# Minibinder mutations against a plant UDP-glycosyltransferase domain

A tryptophan caps a run of three aromatic residues on one strand of this target, a UDP-glycosyltransferases domain-containing protein from flowering plants (Mesangiospermae). A 71-residue minibinder was modelled against that strand and the helices nearby. All structures and binding outcomes here are predictions, with no affinity measurements behind them.

Target sequence: MGSHAGQKPHVVCVPYPAQGHITPMLKVAKLLHARGFHVTFVNTVYNNNRLLRSRGPNALEGIHSFRFESIPDGLPETDVDVTQDIISLCDSTMKHCLTPFKELLRKINAGGDVPPVSCIVSDGCMSFTLDAAEELGVPDVFFWTTSACAFMAYFHFYLFVEKGIAPFKGTFSYND

Starting binder: SYEEYKKLSEDEKVKVLEKYSEELLEANREIFGGKSKGLMDLAIYQEALMDDDPAGDRFMDKFVAELKKNI

Co-folded model of the target and the binder:
């Protein structure tokens, strides 16, 4: 049963498409839903199929205010878990997901059935969502599934090597 | 580490989660030009969420309040 759609914020949640990363984002999405958000949870087709196989045909049934959607990802159709290489998976999603994701968001906003998208919460490895958020004029919030220290070291190394940028100032100082 | 986090009082835990979010926001400005409006360090927060730690719920309340200001 759908409620009146008036002014309820609509969050689009985009997990990193790896087995251990979907569950935490789904928990965040459920917590947002409990706090009054309309939720669209966007998996890749690869992950949708894995969830359906492991949890049964009803695993992705939602309700009016909490919907599951999918986008293509450029990953091979295989039972082998190709998502163990985070760098390669990030590269594939950056190359293949942006256009389908933008089209999904436009379809959602054009439908009139649900509130327009108000914000995006995405895994930080799904940074293609930044371009989509900018197009819509909504905030995009990153949700990181790795330790802050490990991920900051990774990005610091890439920024230093690729861009010649100095290390992040104060990023790992936890003085209070 | 998460083991040190677990020994903290609930109020101290919430402050740690907030501090991590603020430091990652600064890094976000350097990496992504400030396009992302916020970050959460999921390593500690993910473990708090999966353990049903009340500090994780309190941080989520603060996160939701901040997110709603930016919509």
């Amino acid at each position: 049963m759908g409620s009146h759609a008036g002014q309820k914020p609509h969050v689009v949640c985009v997990p990193y498409p790896a087995q251990g990363h979907i569950t935490p984002m789904l928990k965040v999405a459920k917590l947002l839903h409990a706090r009054g958000f309309h939720v669209t949870f966007v998996n890749t087709v690869y992950n949708n199929n894995r969830l359906l196989r492991s949890r049964g045909p009803n695993a992705l049934e939602g309700i009016h205010s909490f919907r599951f959607e999918s986008i293509p990802d450029g990953l091979p159709e295989t039972d082998v878990d190709v998502t163990q290489d985070i760098i390669s998976l990030c590269d594939s999603t950056m190359k293949h997901c942006l256009t389908p994701f933008k089209e999904l968001l436009r379809k959602i906003n054009a439908g009139g059935d649900v509130p327009p998208v108000s914000c995006i919460v995405s895994d930080g490895c799904m940074s293609f969502t930044l371009d989509a958020a900018e197009e819509l004029g909504v905030p995009d919030v990153f949700f990181w599934t790795t330790s802050a220290c490990a991920f900051m070291a990774y990005f610091h190394f890439y920024l230093f090597v690729e861009k010649g940028i100095a290390p992040f100032k104060g990023t790992f100082s936890y003085n209070d | 580490s998460y083991e040190e986090y677990k020994k903290l009082s609930e109020d101290e835990k919430v402050k740690v989660l907030e501090k991590y979010s603020e430091e990652l926001l600064e890094a976000n400005r350097e990496i992504f030009g400030g396009k992302s409006k916020g970050l959460m360090d999921l390593a500690i927060y993910q473990e708090a969420l999966m353990d049903d730690d009340p500090a994780g719920d309190r941080f989520m309340d603060k996160f939701v309040a901040e997110l709603k200001k930016n919509i």

Mutations always refer to the binder. Each candidate was made from and compared with the template, the best design up to that point, initially the starting binder.

## 1. K19L and M40D

Predicted binding was weaker with K19L and M40D, and no reliable pose emerged. Binder Lys19 had lacked a steady contact, while Met40, in a loop, had packed against target Phe143 and shared a backbone hydrogen bond with Phe142. Burying a carboxylate there would probably be costly, though neither mutation was tested alone.

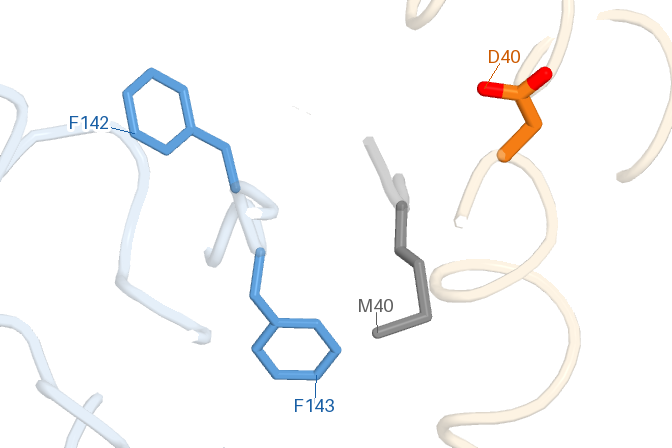
M40D laid onto the template's pose near target Phe142 and Phe143, with the old side chain gray, the new one orange and target residues blue. Each close-up shows one of several predicted models, with close polar atoms joined by dashes; a bond that most other predictions lack is treated as absent in the text.

## 2. F32I and I71N

F32I with I71N sent computed binding down and left the pose uncertain. Binder Phe32, on helix 2, had nestled against target Ser127, Leu130 and Phe142, and the terminal Ile71 against target Ser118 and Cys119. Both mutations removed nonpolar surface, so either could have been responsible.

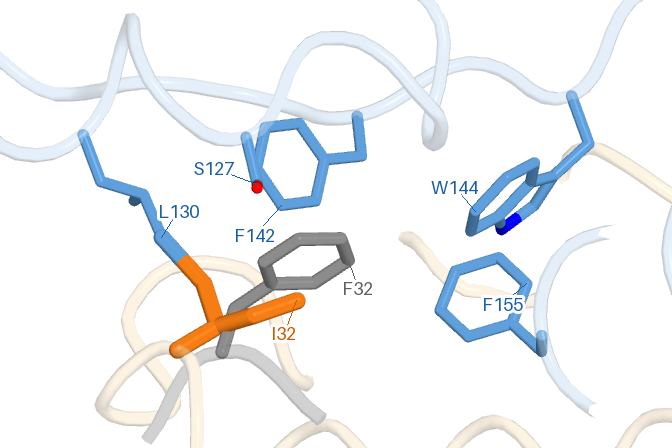
F32I among target Ser127, Leu130, Phe142, Trp144 and Phe155.

## 3. A27L and E30L

A27L and E30L, both on helix 2, left predicted binding about the same. Binder position 27 traded target Met152 for Phe155, and position 30 went from grazing target Lys169 to grazing Phe168. Binder Leu42 lost its backbone hydrogen bond to target Trp144. The leucines apparently just redistributed contacts, and neither was kept.

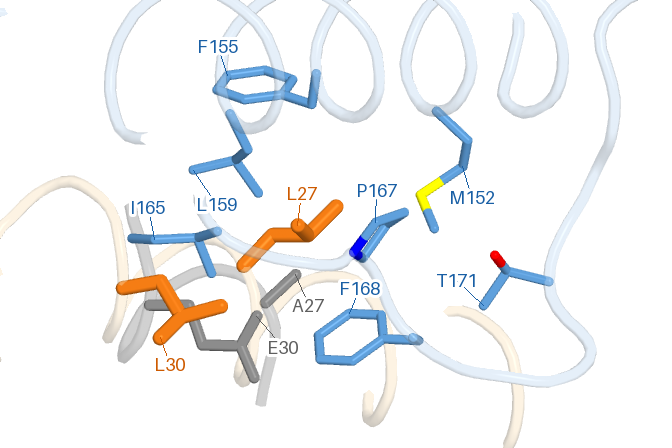
A27L and E30L near target Met152, Phe155 and Phe168.

## 4. L42M and L67K

Computed binding went down with L42M and L67K, and the binder could not be placed reliably. Its strand residue Leu42 had lain along target Phe143, Trp144 and Thr145, while Leu67 on helix 4 had covered target Phe37 and Cys119. A charge on that nonpolar patch was a plausible cause, as was methionine's extra flexibility.

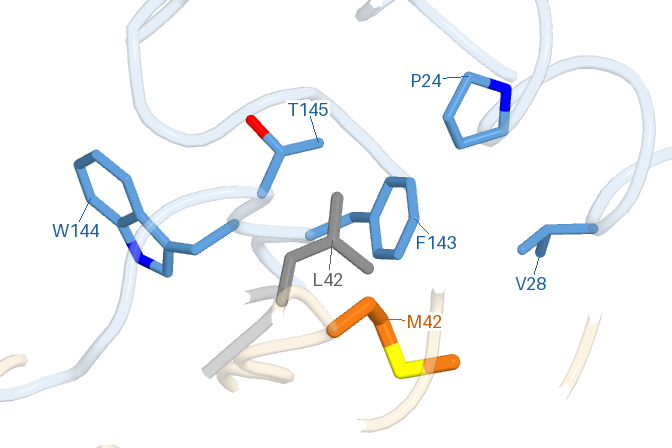
L42M beside target Phe143, Trp144 and Thr145.

## 5. Y20V and L49D

Pairing Y20V with L49D weakened predicted binding and gave no dependable pose. Binder Tyr20, on helix 2, had rested on target Tyr174. Binder Leu49, on helix 3, had met target Lys27 through packing and a backbone hydrogen bond. Aspartate can pair with lysine's charge, but it offers little cover for the hydrocarbon stem, which may have mattered more.

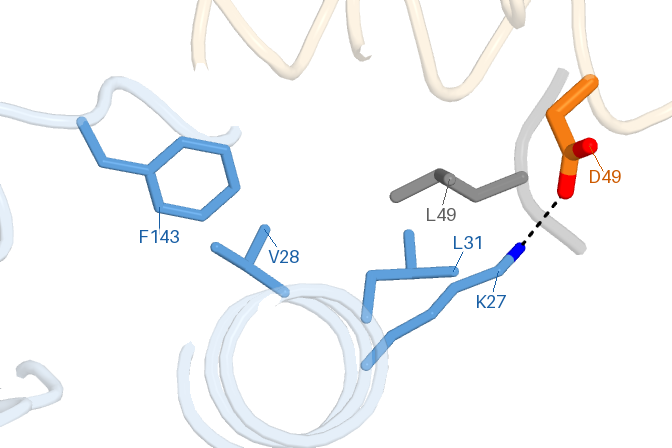
L49D with target Lys27, Val28, Leu31 and Phe143.

## 6. A43I and N70S

With A43I and N70S, computed binding held steady, and the template stayed. The binder's strand position 43 still touched target Thr146 and Ser147, and position 70 on helix 4 still touched target Pro139, suggesting some tolerance for size at both. Elsewhere, binder Met50 picked up target Thr23, while binder Leu42 lost its backbone hydrogen bond to target Trp144.

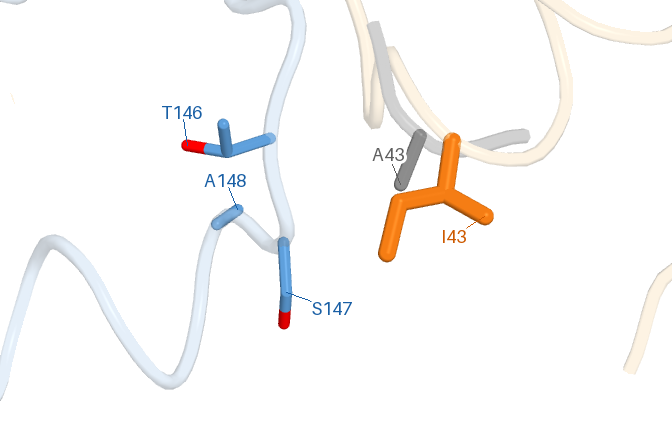
A43I next to target Thr146, Ser147 and Ala148.

## 7. L49D and D57E

L49D combined with D57E lowered computed binding, with no trustworthy pose to inspect. Binder Asp57, on helix 4, had only brushed target Leu31 and Arg35, and glutamate preserved its charge. Since both candidates carrying L49D fell behind, replacing the leucine against target Lys27 looked the likelier cause.

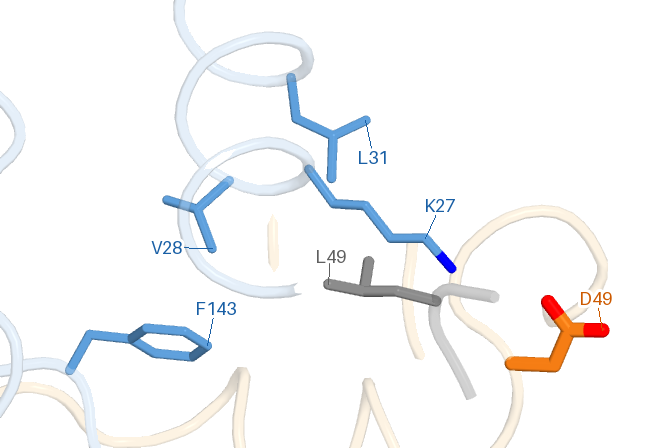
L49D near target Lys27, Val28, Leu31 and Phe143.

## 8. M40L and K68L

Predicted binding was essentially unchanged by M40L and K68L, and neither was adopted. Binder Leu40 retained methionine's backbone hydrogen bond with target Phe142 and its packing against Phe143, consistent with a position that accepts different nonpolar side chains. On helix 4, binder Leu68 kept target Phe37 and added Pro9, without evident benefit.

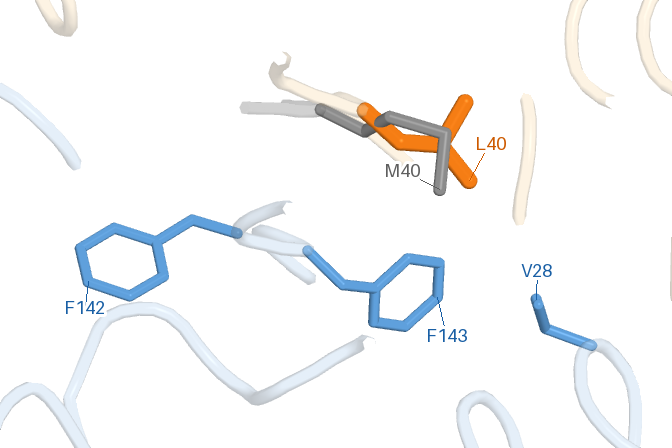
M40L alongside target Val28, Phe142 and Phe143.

## 9. K37L and Q46M

K37L plus Q46M kept computed binding level, so the template stood. In a shifted pose, binder Met46 on helix 3 reached target Val28 and Phe143 as well as glutamine's partner, Pro24. Binder loop position 37, however, lost its packing against target Pro139 and its backbone hydrogen bond with Asp140. The gains and losses may have cancelled.

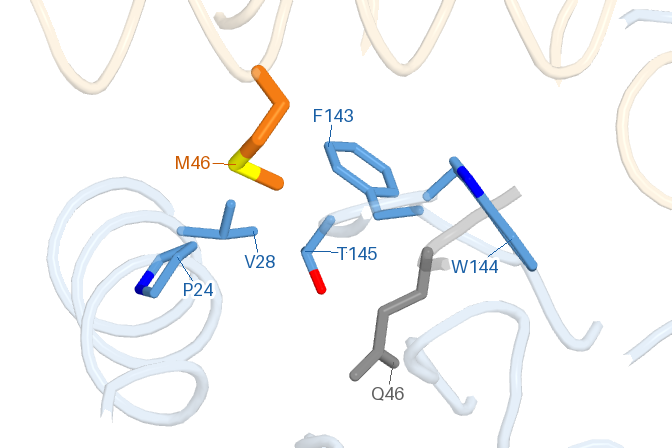
Q46M near target Pro24, Val28 and Phe143, with the old binder laid onto the new pose.

## 10. Y45A and I71G

Y45A and I71G gave weaker predicted binding and an unresolved pose. Binder Tyr45, in a loop, had only skimmed target Phe143, whereas binder Ile71 had packed against target Ser118 and Cys119. Together with candidate 2, this suggested that a nonpolar terminal side chain helped, although position 71 never changed alone.

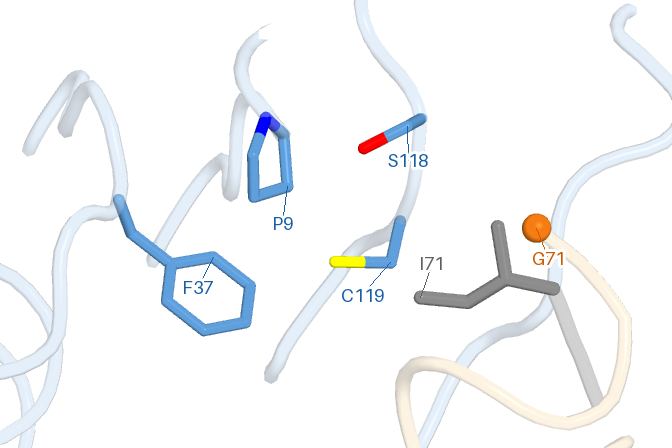
I71G beside target Pro9, Phe37, Ser118 and Cys119.

## 11. S36A and M40L

Computed binding hardly moved with S36A and M40L, which were not carried forward. Without its hydroxyl, binder loop position 36 lost a hydrogen bond to the backbone of target Asp140 and only grazed Phe142. Binder Leu40 kept methionine's contacts and added a backbone hydrogen bond to target Trp144, perhaps compensating.

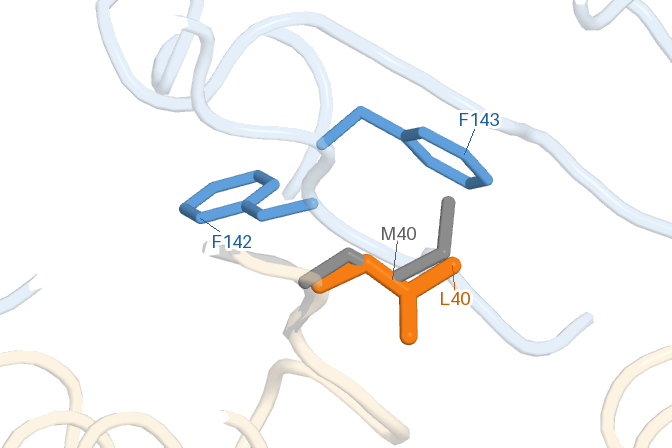
M40L against target Phe142 and Phe143.

## 12. Q46P and M60F

Q46P and M60F made predicted binding far stronger, and this candidate became the template. On helix 4, binder Phe60 kept methionine's contacts with target Val28, Leu31 and Arg35 and added Leu32. Binder position 46 moved from target Pro24 to Thr145.

The pose shifted too. Binder Lys35 gained packing and a salt bridge with target Asp131, and binder Gly38 replaced Ser36 in hydrogen bonding to the backbone of target Asp140. The aromatic ring may have covered the target's nonpolar helix face better, while proline may have stiffened the start of binder helix 3. Their contributions could not be separated.

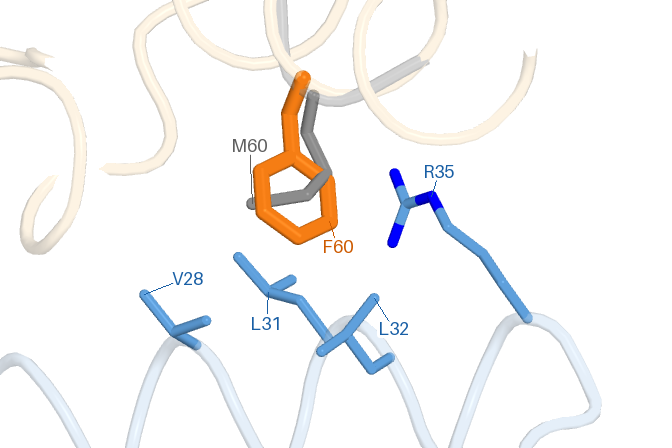
M60F with target Val28, Leu31, Leu32 and Arg35.

## 13. A43Q and Y45Q

Computed binding went down sharply with A43Q and Y45Q. In the new template, binder Tyr45 had leaned on target Thr146, but glutamine found no steady partner. Binder position 43 only brushed target Trp144 before and after. Binder Ile44 also lost its backbone hydrogen bond to that tryptophan, so the mutations flanking it may have disturbed the strand pairing.

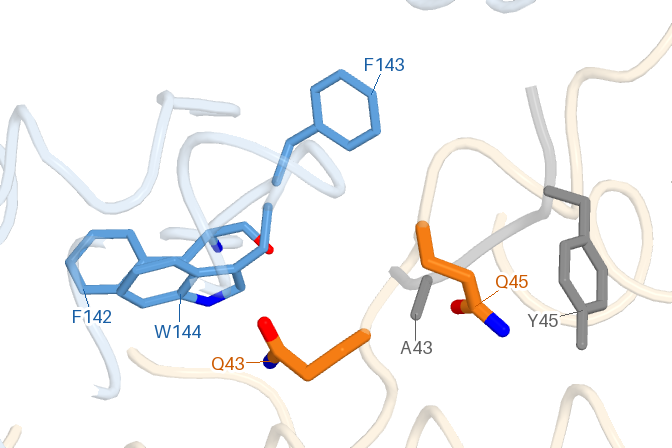
A43Q and Y45Q near target Phe142, Phe143 and Trp144, with the old binder laid onto the new pose.

## 14. M50D and D52Y

With M50D and D52Y, predicted binding was far weaker. Target Lys27 had been held by packing from binder Met50 on helix 3 and a salt bridge from binder Asp52 in the following loop. Asp50 took over the salt bridge, but the packing vanished and Tyr52 made no lasting contact. Binder Lys35, Gly38 and Leu39 also lost contacts. Relocating the charge seemed a poor substitute for the original pair.

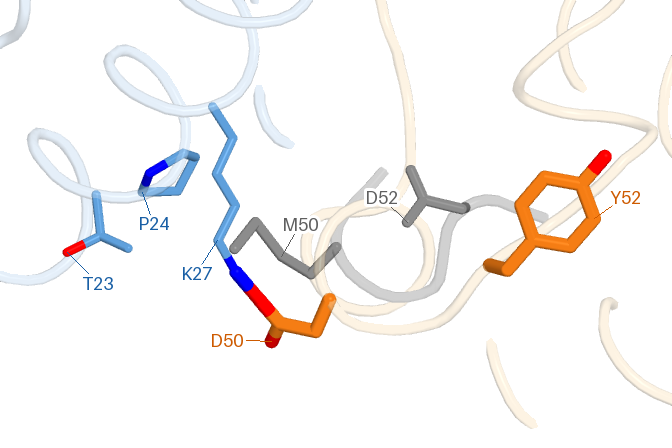
M50D and D52Y around target Thr23, Pro24 and Lys27.

## 15. Y20R and G56V

Y20R and G56V raised computed binding, and both joined the template. Where binder Tyr20 had packed against target Thr146, Arg20 hydrogen bonded to the backbone of Thr145 and Thr146, a role suited to its long, donor-rich side chain. Binder Val56 only grazed target Leu31, where glycine had no steady contact, but it may have steadied helix 4. Either mutation could have driven the gain. Binder helix 2 also added packing against target Met152 and Phe155, while the loop after it lost some contacts.

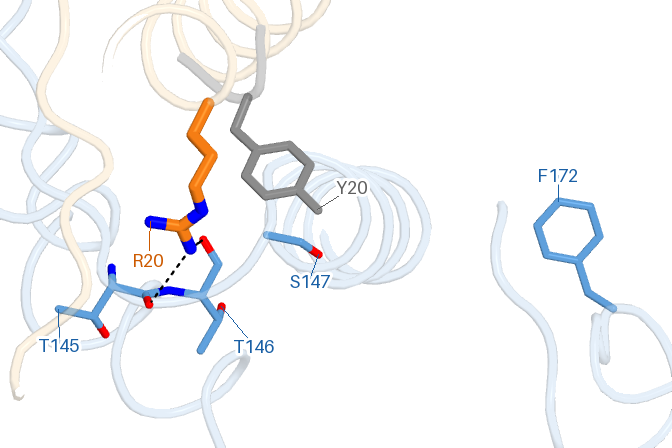
Y20R beside target Thr145, Thr146, Ser147 and Phe172.

## 16. I31S and A43M

I31S with A43M brought computed binding down. Binder Ile31, on helix 2, had sat against target Phe151, Met152 and Phe155, whereas serine touched Phe168 instead. Binder Met43 packed more fully against target Trp144 than alanine had, but binder Arg20 lost its hydrogen bond to target Thr146. Vacating the hydrophobic cluster probably outweighed the new packing.

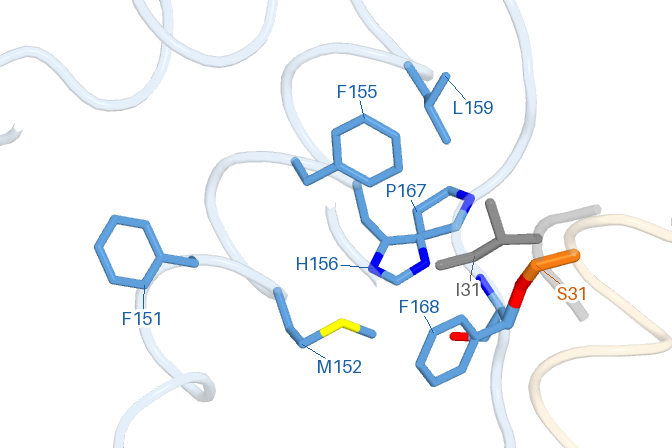
I31S among target Phe151, Met152, Phe155 and Phe168.

## The resulting design and the target's preferences

Candidate 15 was the best overall, carrying Y20R, Q46P, G56V and M60F. Its predicted binding was far stronger than the starting binder's, and its interface was modelled with confidence.

Final binder: SYEEYKKLSEDEKVKVLEKRSEELLEANREIFGGKSKGLMDLAIYPEALMDDDPAVDRFFDKFVAELKKNI

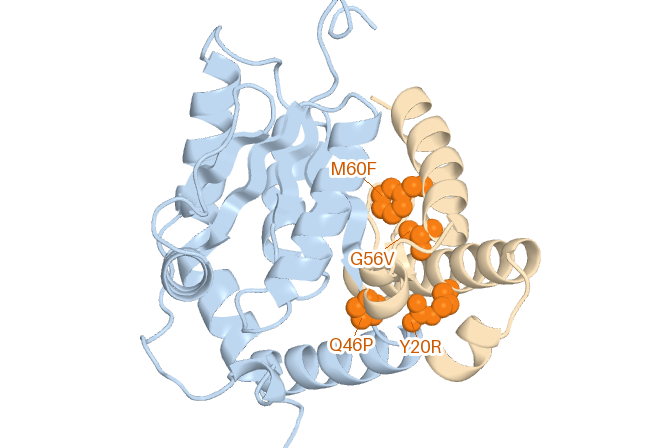
The final complex, with the target pale blue, the binder pale orange and side chains that differ from the start as orange spheres.

The predictions favored a short binder strand, with Leu42 and Ile44 pairing along the backbone of target Phe142 to Trp144, flanked by hydrophobic side chains. On one side, binder Ile31 and Phe32 covered target Leu130, Phe142, Phe151, Met152 and Phe155. On the other, binder Leu49 and the aromatic Phe60 lay along the target helix from Pro24 to Leu32, while binder Leu67 and Ile71 met target Phe37. Phe60 was favored together with a rigid proline at binder position 46.

Charged binder residues completed the modelled interface: Arg20 reached the backbone of target Thr145 and Thr146, Lys35 paired with target Asp131, Asp52 with target Lys27, and Asp57 and Asp61 with target Arg35.

Because mutations came in pairs, the cautions are inferences. The predictions argued against aspartate at binder positions 40 and 49, lysine at 67, smaller or polar replacements at 31, 32, 45 and 71, and breaking up Met50 and Asp52. Extra hydrophobic surface at 27, 30, 43 or 68 brought no evident gain in computed binding.